Scientist: The target is the serine/threonine-protein kinase RsbW from Nocardioides: MTDRLLPGLEAVLQSEVPTTLEGVDAVHDLLAAFWEQEPEVPDLCRMRVETAVVEVVANIVEHAFAADQTSGADGQHRRLTIAVGREDASIVVACRDNGLPAAIDLSDVTMPDDDAESGRGLAMAIQVLDELRYEHREGRNFWRLTCTM

The starting minibinder is: DLLVRRMRRRLREVLPGARLKLLYIQLGDETVIIWQIFKLDGDVLKRFDVKITLRGRRARIEVDSYDEESARRIEDALKEVLEEFGYEAEVVH

The predicted pose of the binder on its target:
């Protein structure tokens, strides 16, 4: 696992965690370590980043669990790679997972008033972020979350 | 990546000082790009909701705002950007 999710950014911390609730705790620890490295990041920005990351990771975990229930696969082998770094005045978080595509209906994608059918947690992430990018390609999901301080 | 940067630059030229939020979703051969734009014009906060749908070499642009004049300027600017990147772009009303 030598892939760097945020090549060229400053202060990058990266971790690979199981796609489970225990992995969510590890994500929290990663962000906490990052804040210790970057003490000048304002509390409001930290809160926006943590809110958005939690919602995205919860979405990833929920979809991995649903896929395992359908296929009978053990979720312990599913991995989530997450990185956090700084680019100028922005905090950037990248996530990569090997789950099913996010349940997003492209015909219904809207900004801040997302319906309750899907992406309710993602609506919160979208609201607090300056940018949210999501791609599904070659069997993997790629997420990039940006908050400008 | 280059496309989004060019869009951002042009949007800031059309609406100087505006705050921009981006949602970018790509699934398979389709991409949806959502811009939410807030511009303080005097004491009035104006909002523009932009949705761009890309499929193959076609692009559809939708802009929703109470400020129809500025919405048209946004439509024109984004159409130009998309055409520069090789898309057959159309504005949807």
């Amino acid at each position: 696992m030598t892939d760097r999710l945020l090549p060229g950014l400053e202060a990058v911390l990266q971790s690979e965690v199981p796609t489970t609730l225990e992995g969510v705790d590890a994500v929290h620890d990663l962000l906490a370590a990052f804040w210790e490295q970057e003490p000048e990041v304002p509390d409001l920005c930290r809160m926006r980043v943590e809110t958005a990351v939690v919602e995205v990771v919860a979405n990833i975990v929920e979809h991995a669990f649903a896929a395992d229930q359908t296929s009978g696969a053990d979720g312990q082998h599913r991995r989530l790679t997450i990185a956090v770094g700084r680019e100028d005045a922005s905090i950037v978080v990248a996530c990569r997972d090997n789950g099913l595509p996010a349940a997003i209906d492209l015909s219904d994608v809207t900004m801040p008033d997302d319906d309750a059918e899907s992406g309710r947690g993602l609506a919160m992430a979208i609201q607090v972020l300056d940018e949210l990018r999501y791609e599904h390609r070659e069997g993997r999901n790629f997420w990039r979350l940006t908050c400008t301080m | 990546d280059l496309l989004v940067r060019r869009m951002r630059r042009r949007l800031r030229e059309v609406l100087p000082g505006a705050r921009l939020k981006l949602l970018y979703i790509q699934l398979g051969d389709e991409t949806v790009i959502i811009w939410q734009i807030f511009k303080l014009d005097g004491d009035v906060l104006k909002r523009f909701d932009v949705k761009i749908t890309l499929r193959g070499r076609r692009a559809r642009i939708e802009v929703d705002s109470y400020d129809e004049e500025s919405a048209r300027r946004i439509e024109d600017a984004l159409k130009e950007v998309l055409e520069e990147f090789g898309y057959e772009a159309e504005v949807v009303h």

Colleague: Every structure and outcome here is predicted, and none is measured.

Scientist: What does Q26→S + I34→L do? Binder Q26 pairs its backbone with target Y134 and H136 and rests against E135, while binder I34 touches target V109 and M111.

Colleague: The modelled interface improves, and this becomes the running best. S26 keeps the same contacts, since strand pairing needs no long side chain, and L34 adds target T110. Leucine may fit that loop better, but neither substitution can be credited alone.

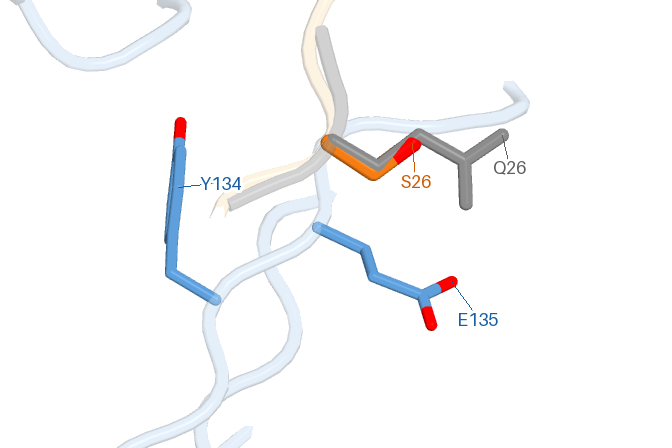
Q26→S beside target Y134 and E135, with the old side chain gray, the new one orange and target residues blue. Only one of the repeated predictions is pictured each time, with dashes for its possible hydrogen bonds; the text follows the consensus of the predictions, so the two can differ.

Scientist: And L22→F + L23→M + E30→R? On the binder's first strand, L22 pairs with target D130 and L132, and L23 nestles against M111, I126 and L132. On its second, E30 touches target L106.

Colleague: That candidate is far inferior by the score. F22 keeps the pairing, but M23 loses target M111 and R30 only grazes L106. Looser hydrophobic packing may be responsible.

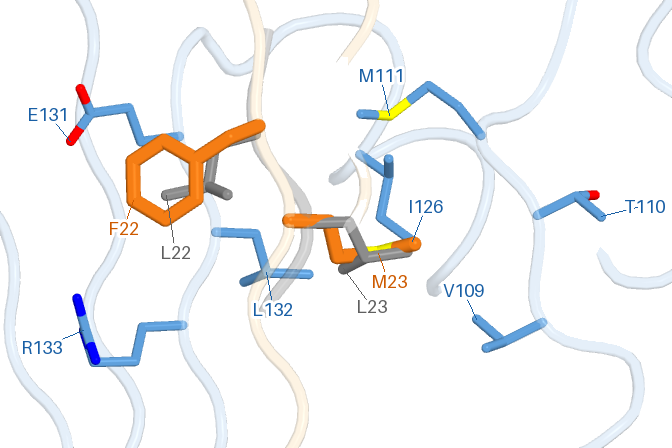
L22→F + L23→M near target M111, I126, E131 and L132.

Scientist: What about G28→E + E68→K + S70→T? These lie in a binder loop and its second helix, without steady target contacts.

Colleague: The modelled interface is essentially unchanged, so the running best stays. E28 just brushes target H136 and E138, and the helix positions still make no lasting contact.

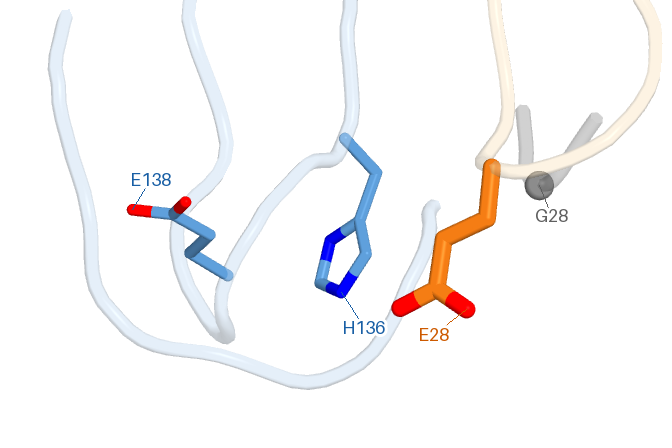
G28→E near target H136 and E138.

Scientist: How does G28→H + V32→A + Q36→E fare? G28 has no steady partner, while V32 and Q36, on the second strand, touch target L106 and M111 respectively.

Colleague: It is more likely to bind, by the model, and all three substitutions join the running best. H28 reaches target P101, while A32 and E36 keep their partners. Binder K21 gains M111, and binder K51 gains hydrogen bonds to the backbone of L106 and S107. The histidine ring may supply useful packing, or alanine may let the target settle closer, but their effects aren't separated.

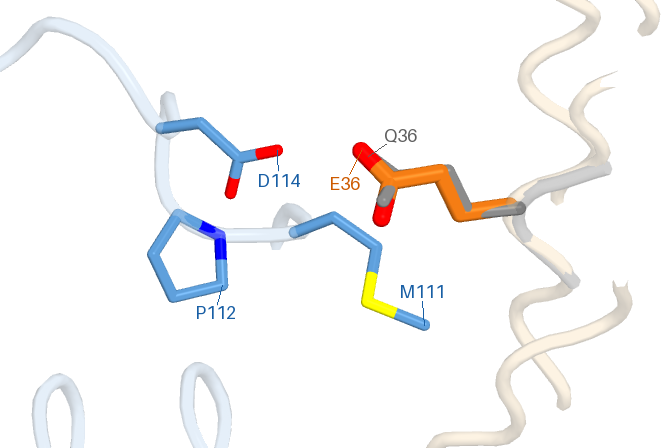
Q36→E near target M111, P112 and D114.

Scientist: What happens with L23→S + Y24→R + T31→W? L23 sits against target M111, I126 and L132. Binder Y24 pairs with L132 and Y134 and lies across R133 and E135, and binder T31 grazes L106.

Colleague: The modelled interface deteriorates sharply, and the binder shifts. S23 makes only glancing contacts, R24 pairs with target D130 and L132, and W31 lands on E131 and R133. Binder R8 loses its salt bridge to E131. The leucine and tyrosine probably help hold the strands in register.

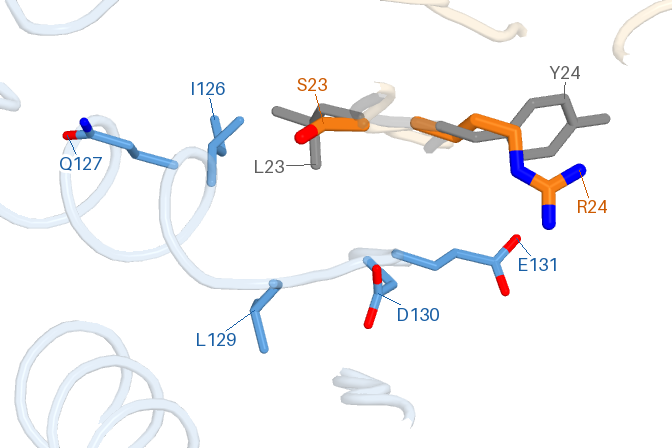
Y24→R + L23→S near target I126, Q127 and D130, with the old binder laid onto the new pose.

Scientist: And D1→G + V4→I + I25→F? At the binder's N-terminus, D1 forms a salt bridge with target R133, which V4 brushes. On the first strand, I25 contacts target I104, L106 and V109.

Colleague: This is inferior by the score. G1 cannot form the salt bridge. F25 adds target Y134, but binder L23 loses L132 and binder L34 loses M111. The missing charge could matter, as could a bulky ring disturbing nearby packing.

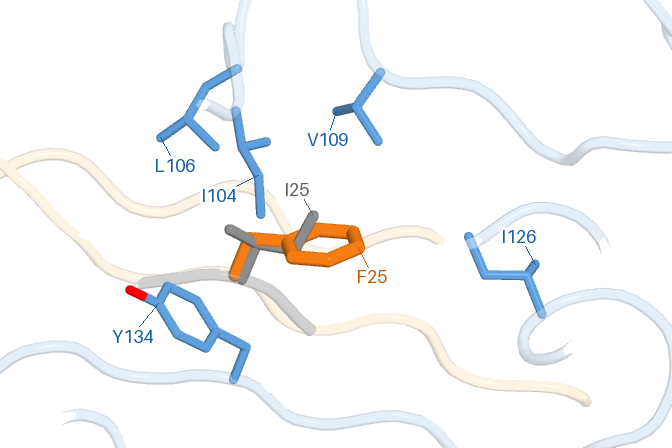
I25→F among target I104, L106, V109 and Y134.

Scientist: What of S26→R + L34→I + A77→V? S26 pairs with target Y134 and H136 beside E135, L34 touches target V109, T110 and M111, and A77 has no steady contact.

Colleague: By the model it is about as likely to bind, and it isn't carried forward. R26 keeps the pairing, I34 loses T110, and V77 stays uninvolved. Position 26 seems tolerant of length, perhaps because its hydrogen bonds come from the backbone.

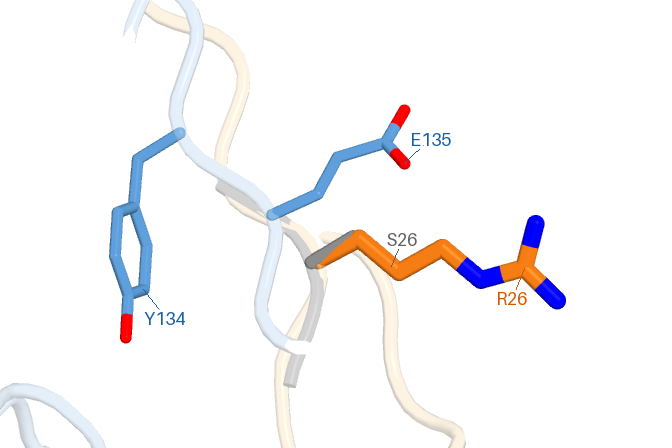
S26→R beside target Y134 and E135.

Scientist: How about L22→Y + S26→E + E30→T? Alongside their backbone pairing, L22 and S26 lean on target E131 and E135 respectively. Binder E30 now only skims L106.

Colleague: The modelled interface deteriorates. Y22 gains a hydrogen bond to target E131 and contact with R133, and T30 meets L106, but E26 puts a negative charge beside E135. That repulsion, with some packing lost elsewhere, may outweigh the gains.

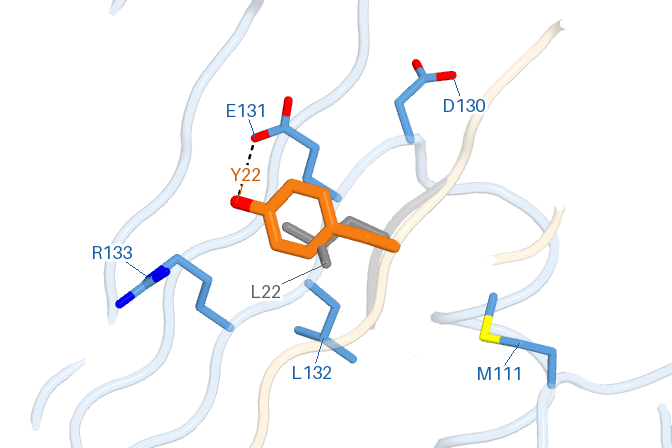
L22→Y near target D130, E131, L132 and R133.

Scientist: And L20→G + K21→Y + Y24→K? L20 grazes target D130, K21 touches target M111 and hydrogen-bonds to the Q127 backbone, and Y24 covers target R133 and E135.

Colleague: Binding is much less likely, by the model. G20 loses contact, and Y21 lies against target M111, I126 and Q127 without the hydrogen bond. K24 keeps its backbone pairing but brings a positive charge near R133. Repulsion is a plausible cause, and glycine may also loosen the strand.

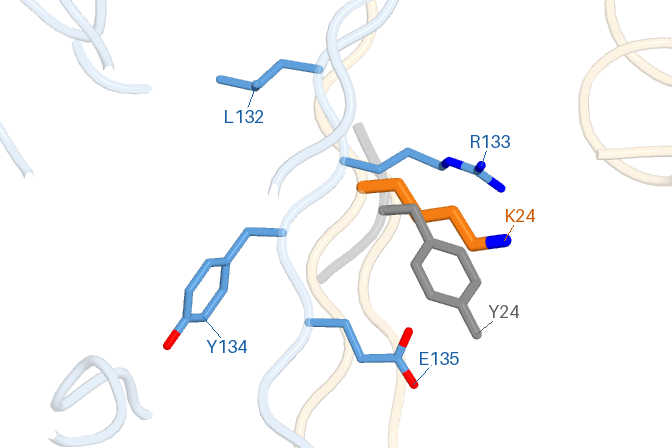
Y24→K beside target L132, R133, Y134 and E135.

Scientist: What does I25→L + E30→M give? I25 sits against target I104, L106 and V109, and E30 hardly reaches L106.

Colleague: It is about level by the score, so the running best stands. L25 keeps those partners and adds target Y134, while M30 rests on L106 and S107. Another aliphatic side chain seems acceptable at 25, but extra contacts need not bring a gain.

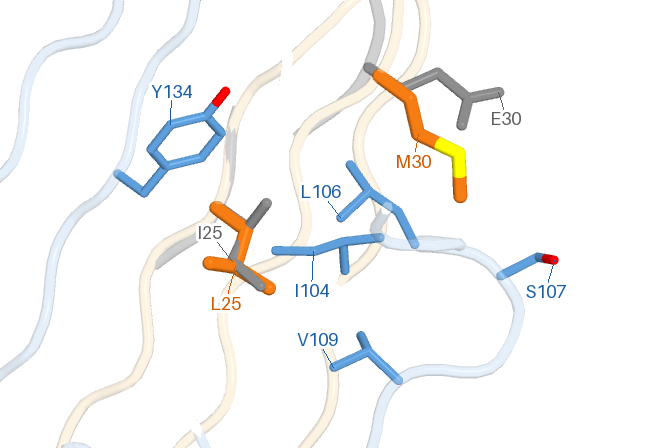
I25→L + E30→M near target I104, L106, S107, V109 and Y134.

Scientist: And L23→K + Y24→S? The leucine contacts target M111, I126 and L132, and the tyrosine lies along target L132 to E135.

Colleague: The candidate is far inferior by the score. The model cannot place the binder reliably, so there are no new contacts to read. Putting a charge into a hydrophobic patch while removing the neighbouring ring probably costs the strand its anchorage.

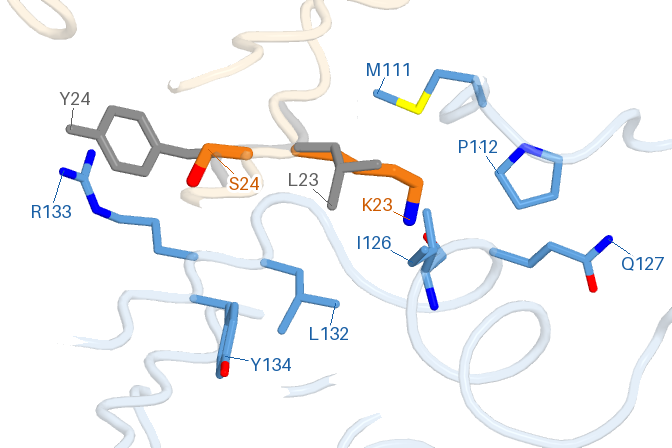
L23→K + Y24→S near target M111, I126, L132 and R133, with the candidate laid onto the earlier pose.

Scientist: How does H28→F + K51→V do? H28 touches target P101, and K51, on the third strand, hydrogen-bonds to the backbone of target L106, S107 and V109.

Colleague: The modelled interface deteriorates greatly. F28 still touches P101, whereas V51 meets target T110 and makes none of those bonds. Lysine's amino group can donate to exposed backbone carbonyls, so its removal is the likelier cause, though it isn't isolated.

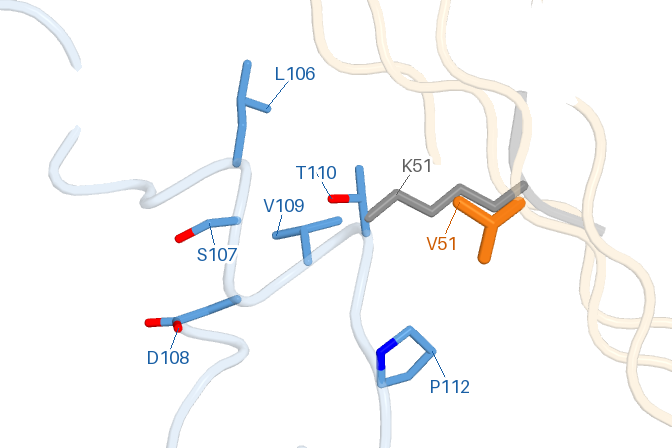
K51→V near target L106, S107, V109 and T110.

Scientist: What about E30→M + E36→G + D64→T? E30 skims target L106, E36 touches target M111, and D64, on the fourth strand, has no steady contact.

Colleague: By the model, this is far less likely to bind, and no dependable placement emerges. M30 is tolerated alongside L25, which points toward the other substitutions. Glycine at 36 removes a side chain from M111 and may weaken the binder's sheet, but T64 could contribute.

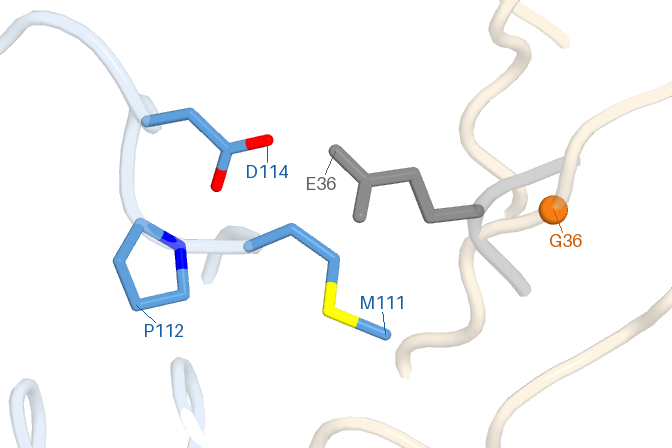
E36→G near target M111, P112 and D114, with the candidate laid onto the earlier pose.

Scientist: And K21→I + A32→Y? K21 contacts target M111 and the Q127 backbone, and A32 touches target L106.

Colleague: By the score, it is much inferior. I21 loses both contacts and only brushes target I126, L129 and D130. Y32 still touches L106, but binder I25 no longer does. Isoleucine cannot replace lysine's hydrogen bond, and the large tyrosine may crowd its neighbours.

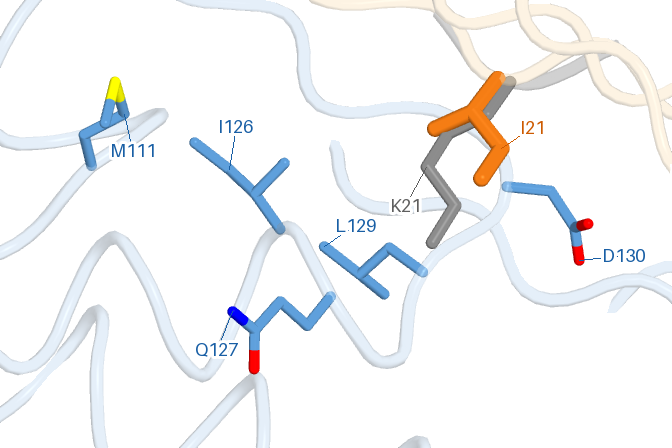
K21→I near target M111, I126, Q127, L129 and D130.

Scientist: What comes of V4→I + R8→Y + L34→F? On the first helix, V4 grazes target R133 and R8 forms a salt bridge with target E131. Binder L34 lies against V109, T110 and M111.

Colleague: The modelled interface deteriorates severely. I4 still only grazes R133, Y8 has no steady contact, and F34 loses M111. The lost charge pair and an ill-fitting ring could both contribute.

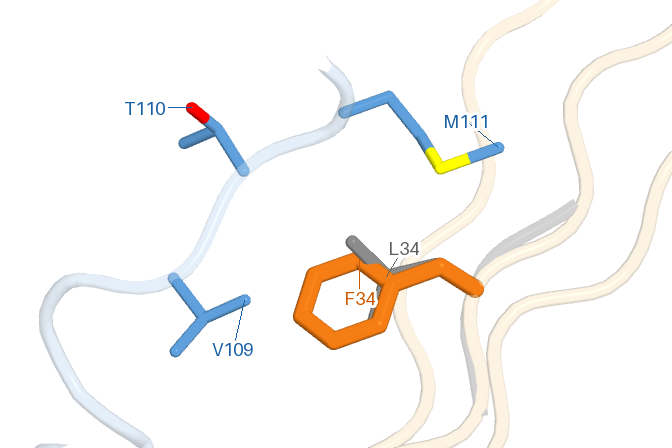
L34→F beside target V109, T110 and M111.

Scientist: Which design is best overall?

Colleague: The one carrying Q26→S + G28→H + V32→A + I34→L + Q36→E. It is superior to the start by the score, and its interface is confidently predicted: DLLVRRMRRRLREVLPGARLKLLYISLHDETAILWEIFKLDGDVLKRFDVKITLRGRRARIEVDSYDEESARRIEDALKEVLEEFGYEAEVVH

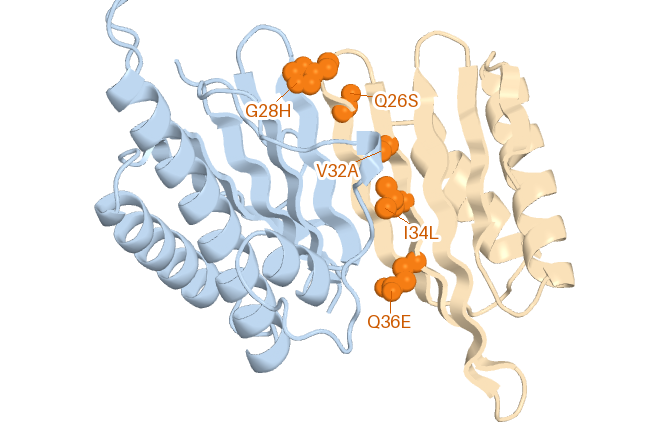
The final complex, with the target pale blue, the binder pale orange and side chains that differ from the start as orange spheres.

Scientist: So what does this target want from a binder?

Colleague: The predictions favor a strand whose positions 22, 24 and 26 pair with the target backbone from D130 to H136. Aliphatic side chains supply hydrophobic packing: binder L23 against M111, I126 and L132, isoleucine or leucine at 25 against I104, L106 and V109, and leucine or isoleucine at 34 against V109 and M111. Tyrosine suits position 24, over target R133 and E135.

Around that core, they favor binder K21 and K51 for hydrogen bonds to the target backbone, and binder D1 and R8 for salt bridges to R133 and E131 respectively. Histidine at 28, alanine at 32 and glutamate at 36 are favored as a group.

Because the substitutions come in combinations, the cautions are inferences. The predictions argue against polar residues at 23, positive charge at 24, negative charge at 26, bulky rings at 25, 32 or 34, and glycine within the strands.